Designing a minibinder against acetylcholine-binding protein

The target was acetylcholine-binding protein from Lymnaea stagnalis.

Target sequence: LDRADILYNIRQTSRPDVIPTQRDRPVAVSVSLKFINILEVNEITNEVDVVFWQQTTWSDRTLAWNSSHSPDQVSVPISSLWVPDLAAYNAISKPEVLTPQLARVVSDGEVLYMPSIRQRFSCDVSGVDTESGATCRIKIGSWTHHSREISVDPTTENSDDSEYFSQYSRFEILDVTQKKNSVTYSCCPEAYEDVEVSLNFRKKGRSEIL

Starting binder sequence: MTKKKLLKILKKEAKNDDSIMLIIPMAVMFVYFNYNSEDLYYELKDKLGEMALDGATAKELYEYIKKFFEEN

All structures and changes in binding described here were computed predictions, not experimental observations.

1. The first mutant was M29F/K45S. Binder M29, in helix 2, lay against target L98, T99 and S116, and K45, in helix 3, against target T99 and P100. It ranked far lower than the start, which remained the working design. The binder could not be placed reliably. A rigid ring may have fitted poorly, or serine may have been too short to replace lysine's contacts.

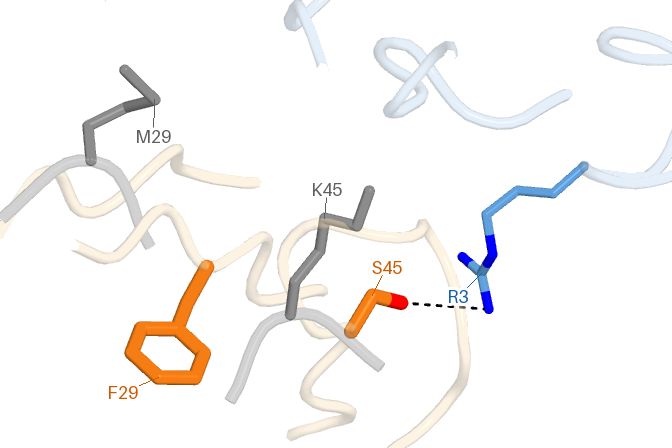
M29F/K45S is shown near target R3, with the old binder laid onto the new pose, old side chains gray, new ones orange and target residues blue. In every panel, a dashed line is a polar contact in that particular model; the text goes by what most predictions agree on, which may be fewer bonds.

2. D18Y/N34L replaced a loop aspartate that hydrogen-bonded to target Q73 and a helix 2 asparagine that grazed target Y168. The pair ranked lower. Y18 bonded to target E110 and touched L112 instead, L34 found no steady partner, and binder L22 lost target Y164. The new contacts apparently did not repay those given up.

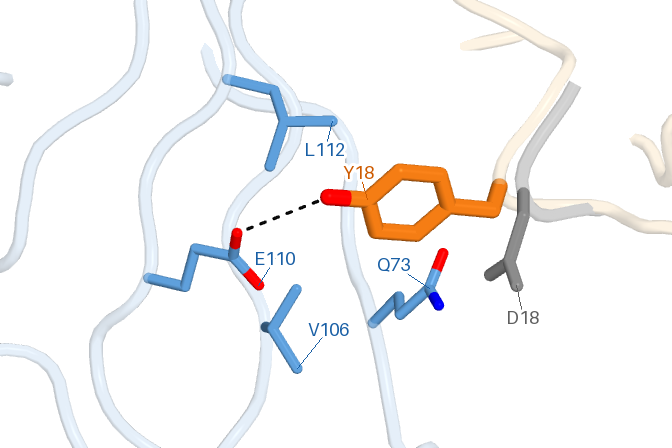
D18Y is shown with target Q73, V106, E110 and L112.

3. In G49W/G55Y, two glycines became aromatic. G49, in helix 3, had skimmed target P100 and L102, and G55, in a loop, target R3. The ranking fell steeply, and no dependable binding arrangement emerged. One or both sites may have lacked room for a ring or needed glycine's backbone freedom.

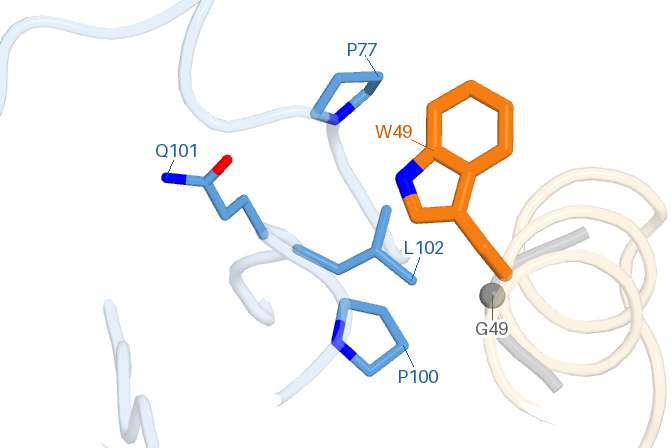
G49W is shown with target P77, P100, Q101 and L102.

4. P25A/M29D changed helix 2 where P25 met target W53 and M29 met target L98, T99 and S116. This mutant ranked higher and became the working design. A25 still touched target W53, binder M26 joined it there, and D29 hydrogen-bonded to target W53 and S116. Alanine probably suited the helix better than proline, and a carboxylate could accept bonds from the indole NH and serine hydroxyl, but neither swap was tested alone.

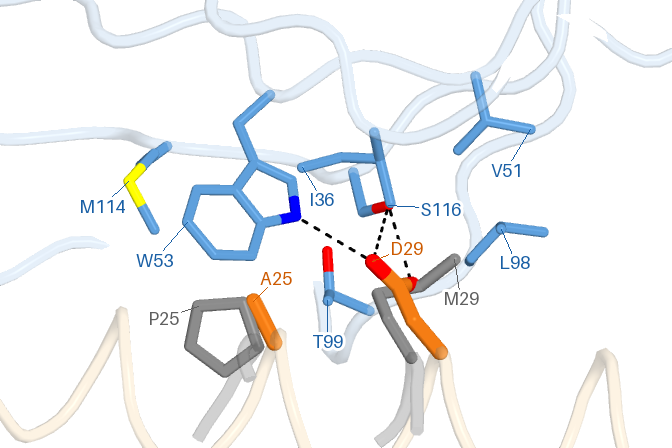
P25A/M29D is shown with target I36, V51, W53, L98, T99, M114 and S116.

5. T2R/A25M altered the N-terminal loop, where T2 brushed target Y168, and the alanine facing target W53. It ranked far below the working design, with its position on the target uncertain. Methionine may have crowded the site beside target W53, although the arginine could also have contributed.

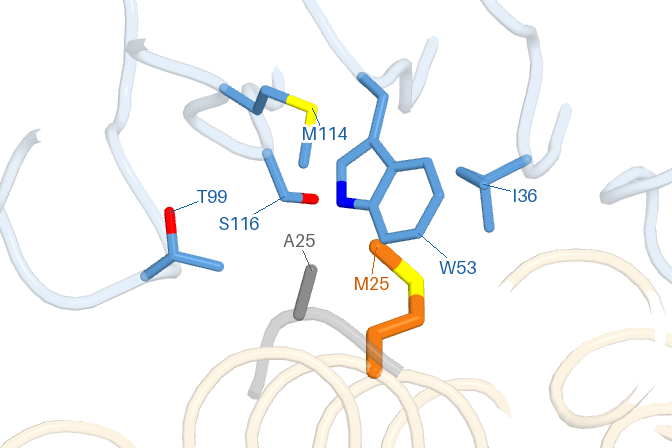
A25M is shown with target I36, W53, T99, M114 and S116.

6. A25L changed only the alanine resting on target W53. The result was a lower rank. Leucine reached target W53, T99, M114 and S116, but binder L22 lost target Y164 and binder Y41 no longer nestled against target L98. The extra bulk seemingly bought local contacts at the expense of the overall fit.

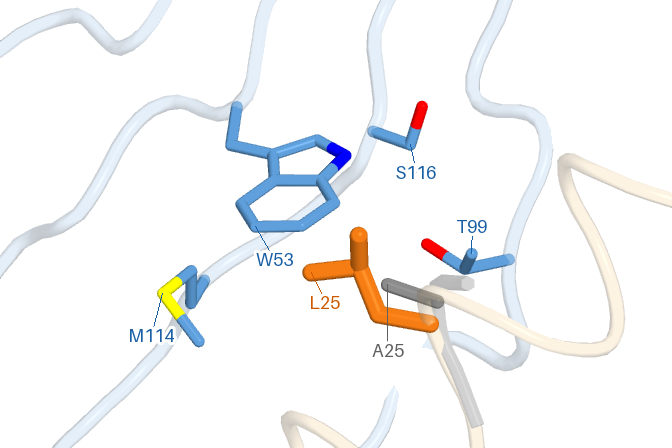
A25L is shown with target W53, T99, M114 and S116.

7. E13L/V28F swapped two residues with only faint contacts: E13, in helix 1, with target Y164, and V28, in helix 2, with target L98, T99 and P100. The mutant ranked much lower. L13 made no lasting contact, while F28 pressed on target L98 and T99. Binder M21, L22 and Y32 lost their respective links to target R104, Y164 and E96, suggesting that the ring may have displaced helix 2.

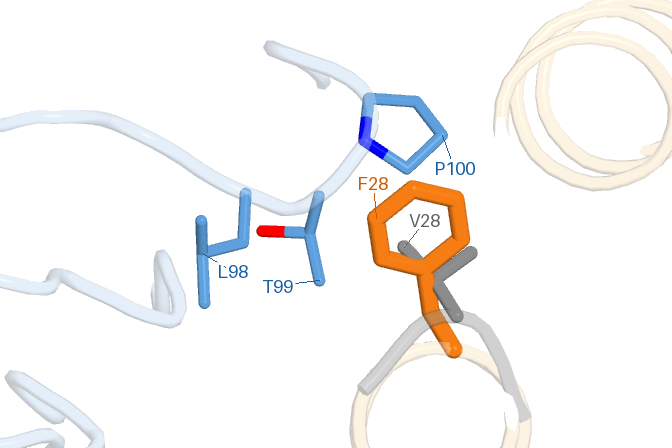
V28F is shown with target L98, T99 and P100.

8. Both swaps of Y42Q/K45R lay in helix 3, where Y42 had no regular target partner and K45 lay along target L98, T99 and P100. The ranking rose, and both were carried forward. Q42 stayed clear of the target, R45 kept target T99 and P100, and binder I20 and V28 gained target R104 and T99, respectively. The helices may have settled more favorably, but contacts at the swapped sites did not explain the gain.

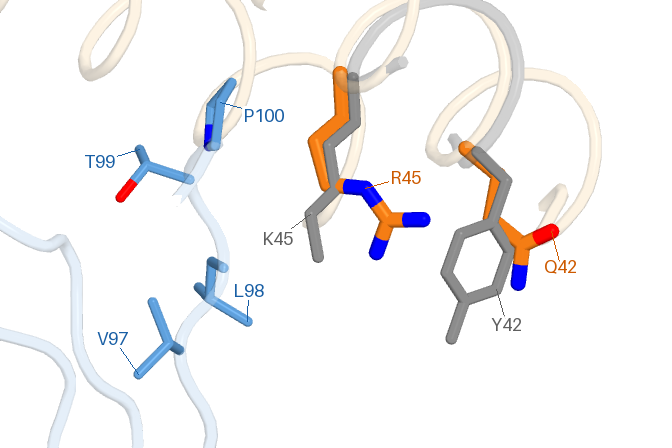
Y42Q/K45R is shown with target V97, L98, T99 and P100.

9. R45S/A52Y shortened the arginine lying on target T99 and P100 and enlarged a helix 3 alanine that just reached target S75 and L102. It ranked far lower, and no convincing complex was predicted. Serine at binder position 45 had now accompanied two large drops, but never alone, and crowding by tyrosine was also plausible.

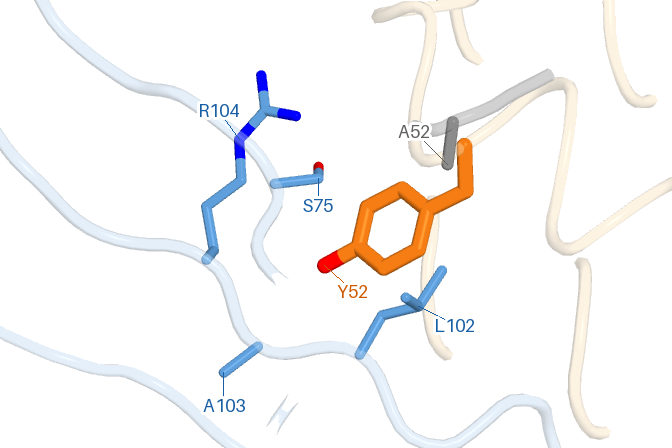
A52Y is shown with target S75, L102, A103 and R104.

10. R45I put a branched hydrophobic side chain in place of the arginine beside target T99 and P100. The rank was essentially unchanged, and arginine stayed. Isoleucine retained target P100, while binder V28 gained target L98 and binder Y32 gained target R118. Nonpolar contact therefore seemed to matter more here than positive charge.

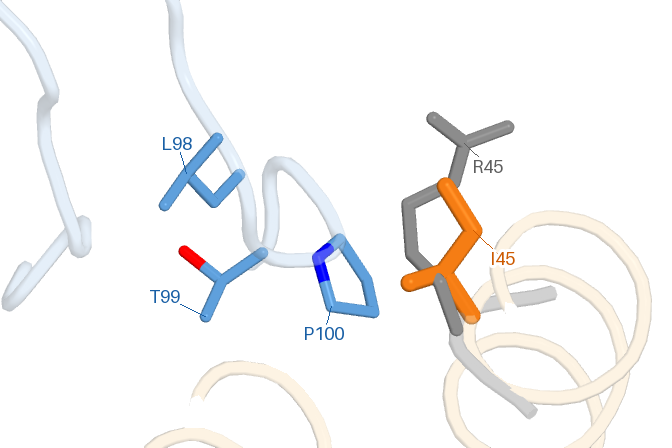
R45I is shown with target L98, T99 and P100.

11. M21L/D29M replaced a helix 2 methionine touching target L102 and R104 and the aspartate bonded to target W53 and S116. It ranked about level and was not kept. L21 added target L112 and M114. M29 touched target L98 and S116 without the hydrogen bonds, and binder A25 and M26 lost target W53. Gains and losses may have cancelled, or neither swap mattered much.

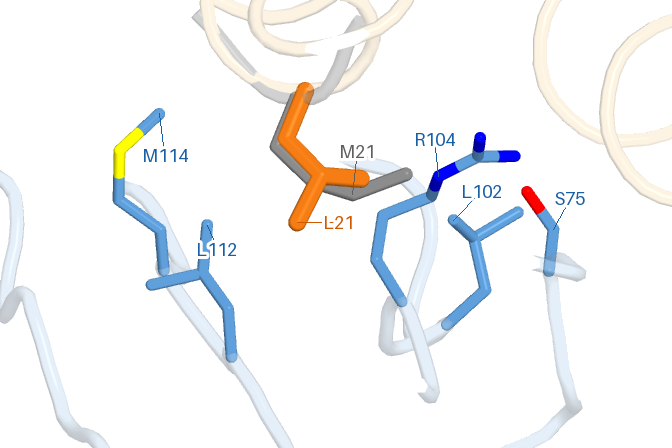
M21L is shown with target S75, L102, R104, L112 and M114.

12. D18K/D54G removed two acidic residues: D18, bonded to target Q73, and D54 of helix 3, which made a backbone hydrogen bond to target R3. The ranking hardly moved, so both aspartates remained. K18 only grazed target Q73, suggesting that this bond was dispensable. G54 kept the bond to target R3, which needed no binder side chain.

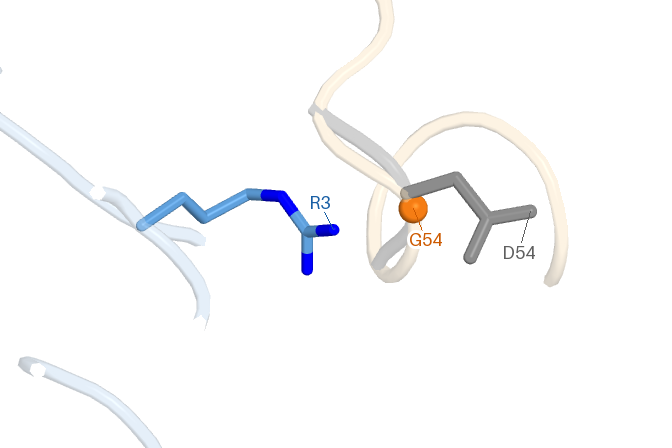
D54G is shown with target R3.

13. F33L trimmed a helix 2 residue seated against the target's strand residues N37, L39 and V51. Ranking slightly higher, it became the working design. Leucine made only light contact with those residues and target I36, while binder Y32 gained contact with target R118. The smaller side chain may have let its neighbor settle.

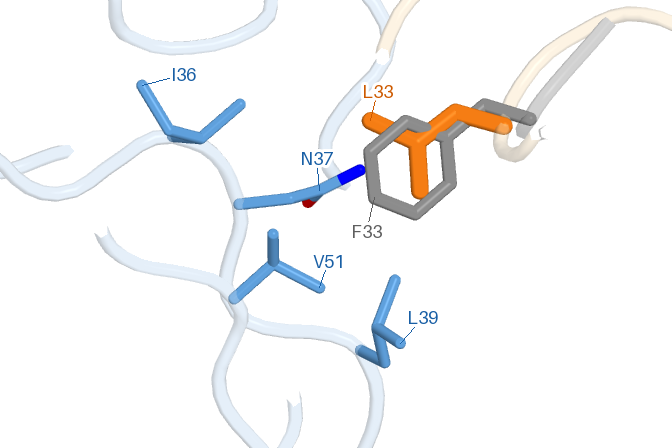
F33L is shown with target I36, N37, L39 and V51.

14. T2I replaced the loop threonine that skimmed target Q167 and Y168. It ranked about the same and was set aside. Isoleucine rested more fully on both residues, but added contact near the binder's end apparently counted for little.

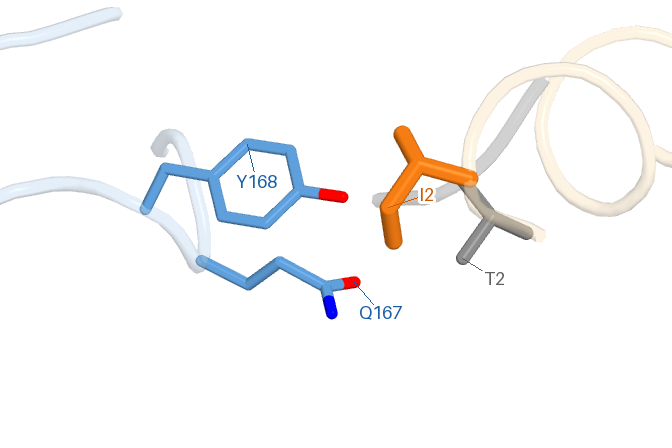
T2I is shown with target Q167 and Y168.

15. I24L moved the branch point of a helix 2 side chain that lay against target P100. No real change in rank followed, and isoleucine was retained. Leucine merely brushed target T99 and P100, while binder M21 gained target L112 and binder V28 gained target L98, perhaps in compensation.

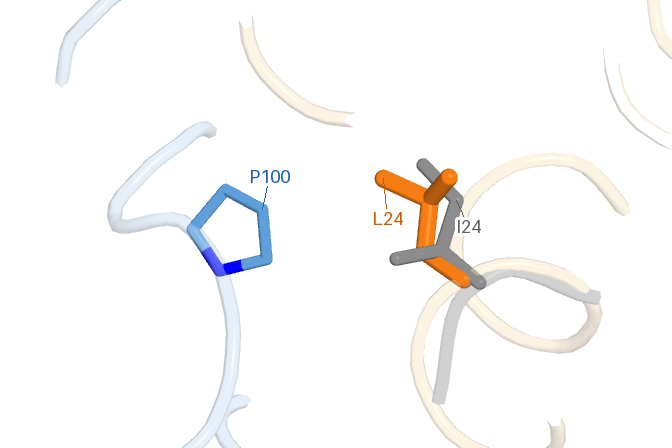
I24L is shown with target P100.

16. Y32S/L53T introduced two small polar residues. Y32, in helix 2, had touched target L98 and R118 and hydrogen-bonded to the latter. L53, in helix 3, had touched target P77 and made a backbone bond to target R3. The mutant ranked lower. S32 scarcely reached target L98 and lost R118, while T53 kept the backbone bond but traded target P77 for L102. Reduced nonpolar coverage at either site could have caused the drop.

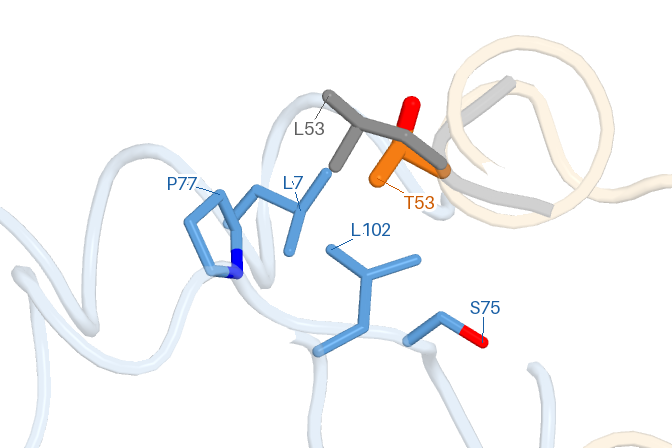
L53T is shown with target L7, S75, P77 and L102.

The best design was mutant 13, which carried P25A/M29D/F33L/Y42Q/K45R. It ranked far higher than the start, and its interface was confidently predicted.

Final binder sequence: MTKKKLLKILKKEAKNDDSIMLIIAMAVDFVYLNYNSEDLYQELRDKLGEMALDGATAKELYEYIKKFFEEN

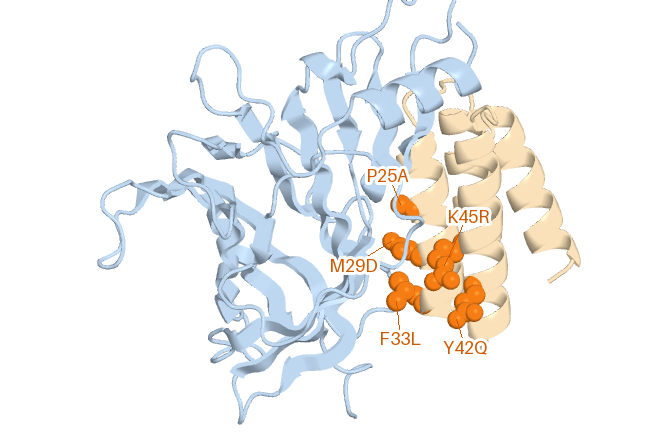
The final complex is shown with the target pale blue, the binder pale orange and side chains that differ from the start as orange spheres.

The predictions favored an interface carried by binder helices 2 and 3. Around target W53, they favored a small alanine at binder position 25, flanked by hydrophobic L22 and M26, with D29 bonding to target W53 and S116. Methionine at 29 served about as well when paired with L21. Along target L98 to P100, the preferred binder offered aliphatic residues at 24 and 28, tyrosines at 32 and 41, and arginine or isoleucine at 45. Hydrophobic M21 covered target L102 and R104, L53 met target P77, and the backbone at 53 and 54 held target R3. Leucine was slightly preferred to phenylalanine at 33.

The predictions disfavored leucine at binder position 25. With less certainty, because the swaps came in pairs, they also disfavored methionine there, aromatic rings at 18, 28, 29, 49, 52 and 55, and small polar residues at 32, 45 and 53. Side chains that preserved the fit of both helices generally fared better than bulkier ones that added local contacts.